# Nanobody recognition of a Dyella C-type lysozyme inhibitor domain-containing protein

Target sequence: MRIVLLILPMLAGTAAMAETPFLPPVPITDARVVDYRCHAGKSLQVAYYNQRGGQSFARMTVKNEALLFVDTIAASGVKYVAGPYAWWTKGEHGDLYDMTAGPNAAPLIAGCSAMPGK

Starting nanobody, numbered sequentially: QVQLVESGGGVVQPGRSLRLSCAASGSTSSIAVMGWYRQAPGKQRELVASIIVVFNSTNYADSVKGRFTISRDNSKNTMYLQMNSLKPEDTAVYYCYALLMRRSSTPSTDSNIYWGQGTQVTVSS

Co-folded model of the target and the binder:
Amino acid sequence: MRIVLLILPMLAGTAAMAETPFLPPVPITDARVVDYRCHAGKSLQVAYYNQRGGQSFARMTVKNEALLFVDTIAASGVKYVAGPYAWWTKGEHGDLYDMTAGPNAAPLIAGCSAMPGK
Amino acid sequence: QVQLVESGGGVVQPGRSLRLSCAASGSTSSIAVMGWYRQAPGKQRELVASIIVVFNSTNYADSVKGRFTISRDNSKNTMYLQMNSLKPEDTAVYYCYALLMRRSSTPSTDSNIYWGQGTQVTVSS
């Protein structure tokens, strides 16, 4: 006589996570992807998200992690920060820094120039 | 270029629910943001809810927070707005929109936003 124990799978409800805080509090009005060619044969792809009122965000992969950078005040160009990292752009050029490496450290990814979109 | 097709509007009593759908076709892999605007009689068009696709990150107007839920089914390129606890103040034409990612390092003033036709939601006794 076989007793079959029916174990109903319980759906783990995490549906509330879809309503976690939104990146910008106001609408994104412009989104761009830029491919960069960098020194030492490196490349970087950066997605920029801009909202009305001037706040800007940049998304890129650093050391295999997708990170969201937020713009900050800079003396020149636009500086985006995420944790210890800074992506600093001037015109169509940029460098990626580890801010914990000290003021004289070389960039993690240097000499990036924007490529034409295609 | 994307085409947006809305459905699910109608007339309902206060406290009831509706679910709006927006099916996207065309260059859907370029969609950066999808969302809903509404325009009530005598008012300006206002943002209701949006999703930043790559983050699956949502945003809601204060007037609908906790009552409305935006979601997206990537496999079907379809976005939904679940509208619970509907109030007469939610009466409006609801428009789906999509903001497309553009590939350009150069600033641009042209809009990359696409709109659906709108669907009427009426909440009344």

All structures and binding effects described here are computed, and none is measured.

## 1. T58H + N59R + L99Y

These mutations are predicted to hurt binding severely. The binder's CDR2 residues T58 and N59 originally graze the target, while L99 in CDR3 rests against target I28, T29 and D30. The variant has no reliable pose to explain the loss. The starting design remains the parent sequence, the best so far.

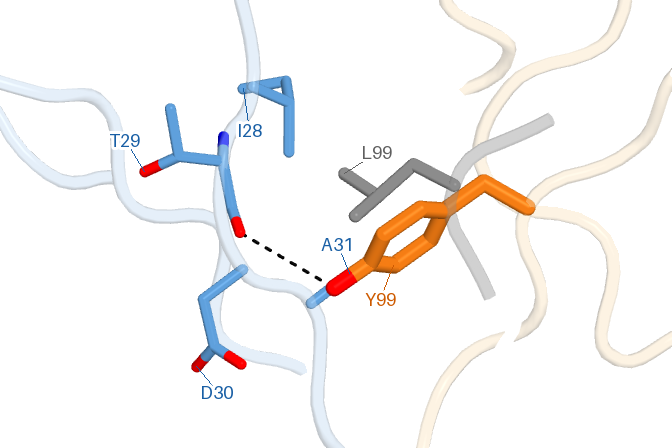
L99Y beside target I28, T29, D30 and A31, with the old side chain gray, the new one orange and target residues blue. The close-ups each come from a single predicted structure, whose polar contacts are dashed; the text goes by what most predictions agree on, which may be fewer bonds.

## 2. S104G + S105F

This CDR3 pair tightens the predicted hold on the target. Both serines made only glancing contact. G104 now hydrogen-bonds through its backbone to target R32 and V33, and F105 lies against target V34, E92 and A114. Glycine's flexibility may let the loop approach the strand while the ring covers nearby surface. Both mutations enter the parent sequence.

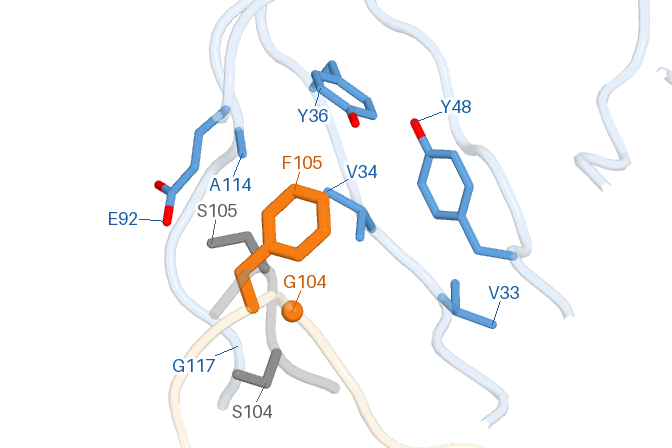
S104G + S105F near target V33, V34, E92 and A114.

## 3. M101L + R103S + T106V

The computed verdict is a greatly impaired binder. Leucine at CDR3 position 101 keeps target A31 and R32 but loses V33 and Y49. R103S trades a salt bridge with target D35 for a hydrogen bond to the K118 backbone. The pose shifts, and a new backbone bond from V106 to target R32 apparently cannot compensate.

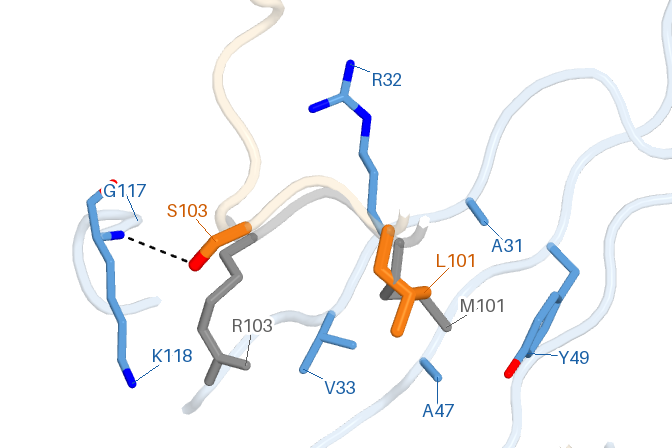
M101L + R103S near target A31, R32, V33, Y49 and K118.

## 4. V54F + F55R + L99I

Modelling suggests that this set does heavy damage to binding. In the parent sequence, CDR2 residues V54 and F55 both touch target Y49 and R59. An arginine there might repel R59, but without a credible pose the cause stays open.

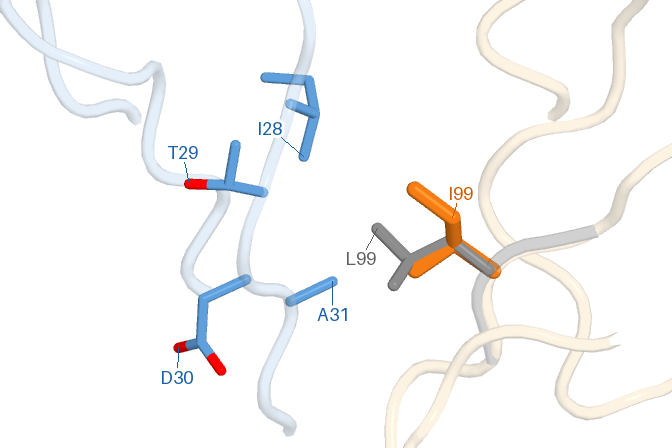
L99I, overlaid on the earlier pose, beside target I28, T29, D30 and A31.

## 5. L99S + F105A + T106S

These mutations leave the expected grip far looser, again without a dependable pose. Shortening L99 and F105 removes side chains that covered target I28 and T29, and V34, E92 and A114, respectively. Lost nonpolar contact is a plausible cause.

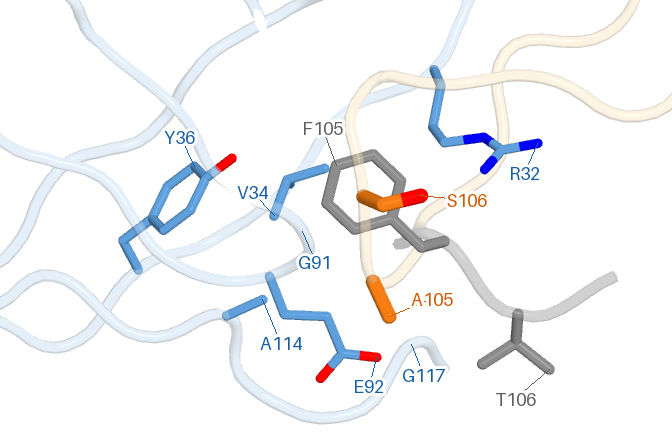
F105A + T106S near target R32, V34, E92 and A114.

## 6. V33G + I52W

This variant is predicted to be a weaker binder. The binder's V33 in CDR1 and I52 in CDR2 both met target I28. Glycine gives up that contact, while tryptophan keeps it and reaches target L23. The pose moves, suggesting that the redistributed bulk fits poorly.

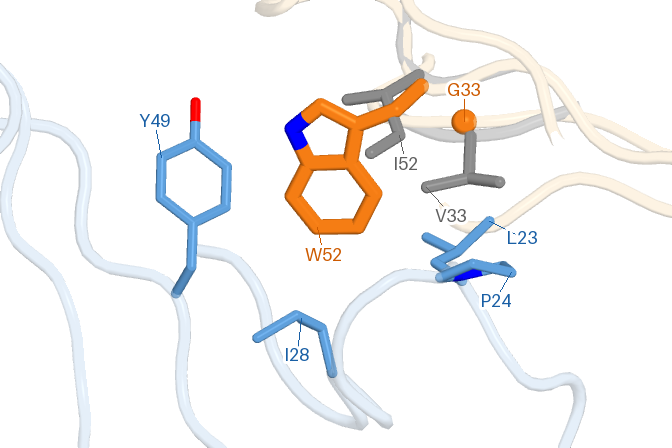
V33G + I52W near target L23, P24, I28 and Y49, with the old binder overlaid on the new pose.

## 7. N59M + R102W + G104Y

In the model, this combination harms binding greatly. M59 reaches target P27, and W102 preserves arginine's backbone bonds to target A31 and V33. Y104, however, loses glycine's backbone bond to target V33, perhaps because a side chain hinders the loop's close approach.

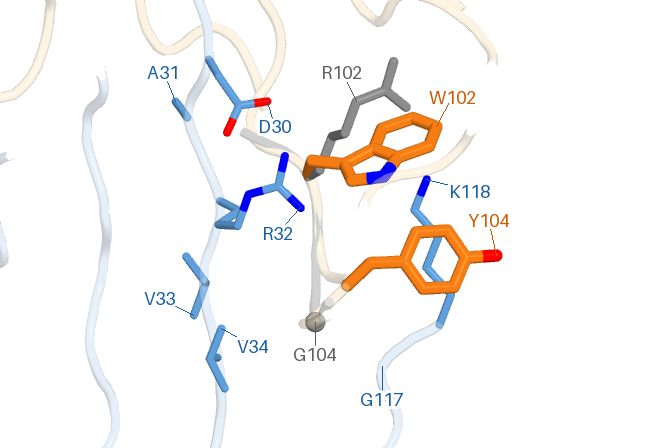
R102W + G104Y along target A31, R32, V33 and V34.

## 8. V33F + G104M + T106S

The computed hold becomes much looser. The binder's F33 adds contact with target P27, while S106 has no lasting contact. M104 loses the backbone bond to target R32 and leans on V34, as F105 loses V34 and A114. Methionine may be displacing its neighbour.

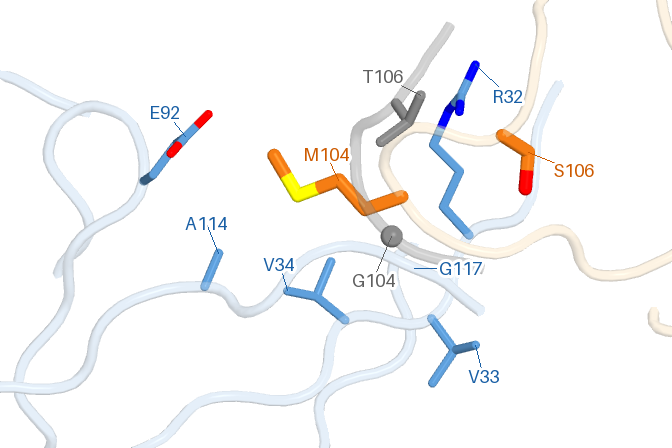
G104M + T106S near target R32, V33, V34 and A114.

## 9. M101Q + F105V

The prediction is an impaired binder. Polar Q101 keeps target R32 and V33 but lets go of A31 and Y49. The smaller V105 retains target V34 and E92 but falls short of A114. Either reduction in nonpolar contact could matter.

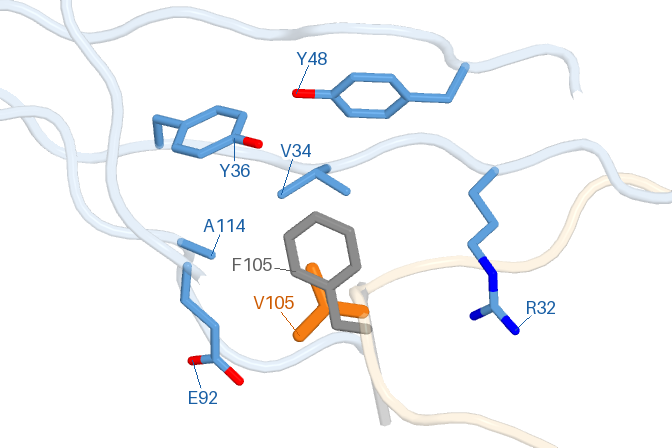
F105V near target V34, E92 and A114.

## 10. S50Q + N59W

These CDR2 mutations are expected to help binding. S50 had no persistent contact, whereas Q50 meets target P27 and I28 and hydrogen-bonds to the I28 backbone. W59 replaces a glancing asparagine and lies along target P25, V26 and P27. Proline rings are good partners for aromatic faces, which may contribute. Although binder L99 loses target I28, both mutations join the parent sequence.

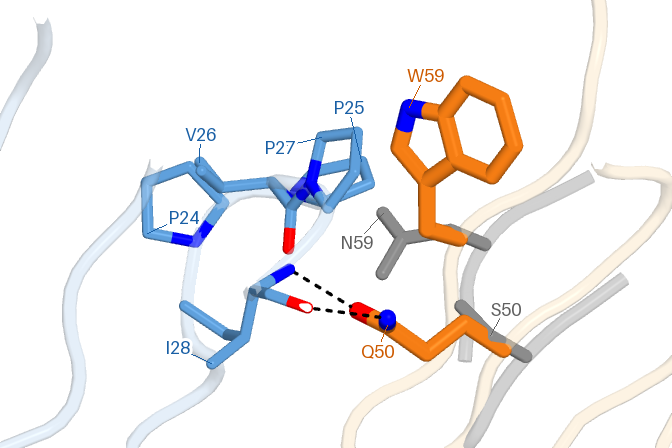
S50Q + N59W along target P25, V26, P27 and I28.

## 11. V54I + M101V

This pair loosens the predicted hold considerably. I54 keeps target Y49 but loses R59, and V101 retains target A31, R32 and V33 but not Y49. Binder residues Q50, I52 and F55 also shed contacts, so a wider disturbance of CDR2 may be responsible.

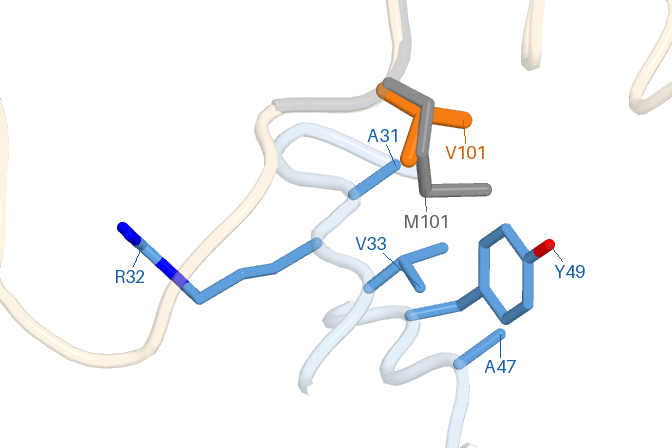
M101V near target A31, R32, V33 and Y49.

## 12. F55Y + R103G

The modelled verdict is a poorer binder. Y55 hydrogen-bonds to target R59 and exchanges L23 and Y49 for E19 and F22. G103 forfeits arginine's contact with target V33 and its salt bridge to D35, which may outweigh the new bond.

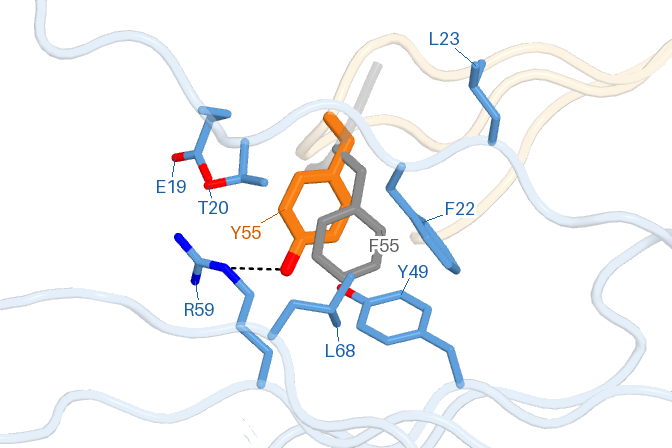
F55Y among target E19, F22, L23, Y49, R59 and L68.

## 13. S57E + G104R

These mutations are predicted to set binding back sharply. E57 in CDR2 loses serine's contact with target L23. R104 keeps the backbone bonds and forms a salt bridge with target E92, but takes over V34, E92 and A114 from binder F105. The ion pair seems a poor exchange for the ring's packing.

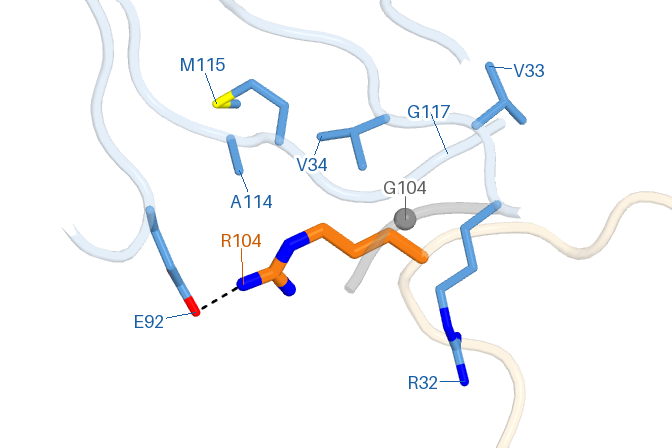
G104R near target R32, V33, V34, E92 and A114.

## 14. W59N + M101L + G104S

The expected hold is far weaker, and no trustworthy pose emerges. Reverting binder positions 59 and 104 removes the ring on target P25–P27 and the flexible glycine beside R32 and V33. Their effects cannot be separated from that of M101L.

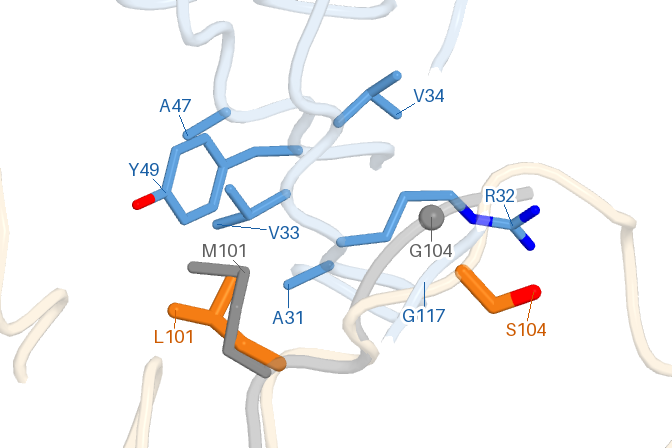
M101L + G104S near target A31, R32, V33 and V34.

## 15. L99Y + R102H

The calculation marks this as an inferior binder. Y99 adds a hydrogen bond to target D30 and contact with A31. H102 keeps the backbone bonds to target A31 and V33 and removes a like-charge encounter with R32. These apparently favorable contacts do not explain the decline.

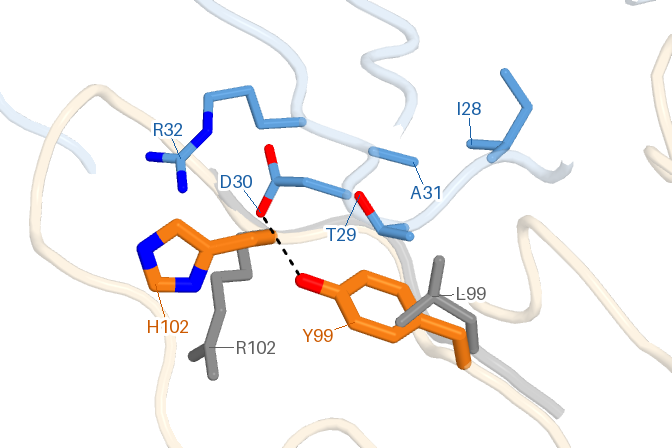
L99Y + R102H near target D30, A31 and R32.

## 16. W59L + L99I

This pair appears to hurt binding in the model, despite new polar contacts elsewhere. L59 touches the same target P25–P27 stretch as tryptophan, though it has less surface to offer. I99 moves from target D30 to T29. Either change in shape could be at fault.

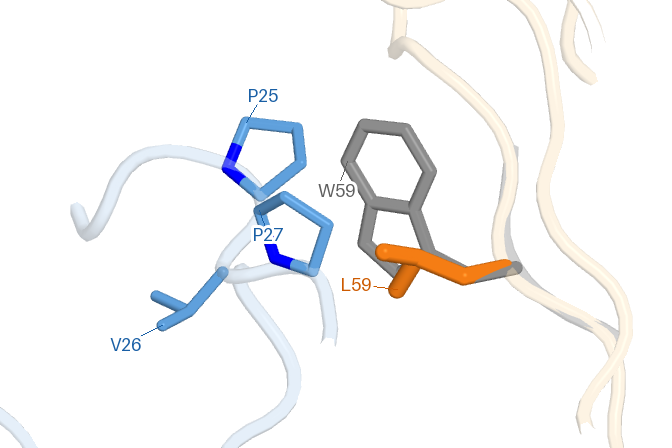
W59L along target P25, V26 and P27, with the old binder overlaid on the new pose.

## 17. V33A + F55Q + M101V

These mutations make the predicted hold tighter. The binder's A33 still touches target I28. Q55 leaves target Y49, R59 and L68 for P21, F22 and L23, hydrogen-bonding to the backbone of the last two. Binder R102 regains a salt bridge with target D30.

V101 lacks target Y49 contact, as in variant 11, so that contact seems dispensable here. Glutamine's backbone bonds may explain the gain, though no mutation is isolated. All three pass into the parent sequence.

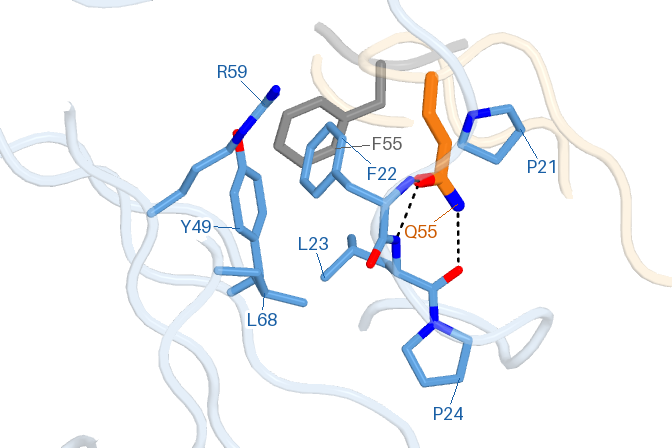
F55Q near target P21, F22, L23, Y49, R59 and L68.

## 18. Q55L + R102Q

The predicted result is an impaired binder. L55 returns to target Y49 and L68, giving up the backbone bonds to F22 and L23. Q102 hydrogen-bonds to target R32 but loses the D30 salt bridge. Either polar loss could account for the decline.

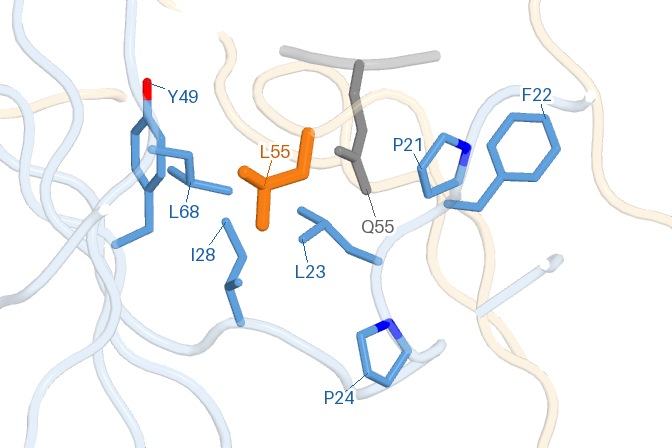
Q55L near target F22, L23, Y49 and L68.

## What the predictions favor

Variant 17 is the best overall, with a confidently modelled interface and much better predicted binding than the start. It carries V33A + S50Q + F55Q + N59W + M101V + S104G + S105F.

Final sequence: QVQLVESGGGVVQPGRSLRLSCAASGSTSSIAAMGWYRQAPGKQRELVAQIIVVQNSTWYADSVKGRFTISRDNSKNTMYLQMNSLKPEDTAVYYCYALLVRRGFTPSTDSNIYWGQGTQVTVSS

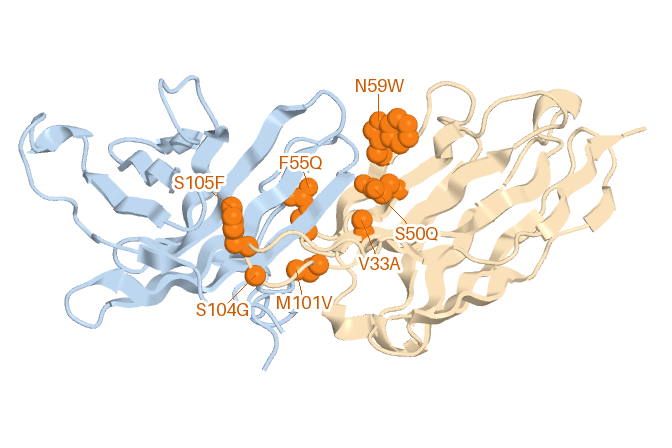
The final complex, with the target pale blue, the binder pale orange and mutated side chains as orange spheres.

Along the target's A31–V33 strand, the predictions favor backbone pairing through binder R102 and G104. Arginine can also reach target D30, while glycine leaves room for F105 beside target E92. Nonpolar L99 and V101 cover target I28–V33.

Along the target's P21–I28 loop, they favor glutamines at binder positions 50 and 55 to hydrogen-bond with the backbone, and tryptophan at 59 against P27. Aliphatic binder residues A33, L47, I52 and V54 complete the packing on target P27, I28, F22 and Y49.

The changes to avoid are bulky side chains at binder position 104, smaller ones at 105, and replacement of L99, R102 or R103. All were tested only in combination, so each warning is provisional. An added hydrogen bond or salt bridge does not by itself ensure better predicted binding.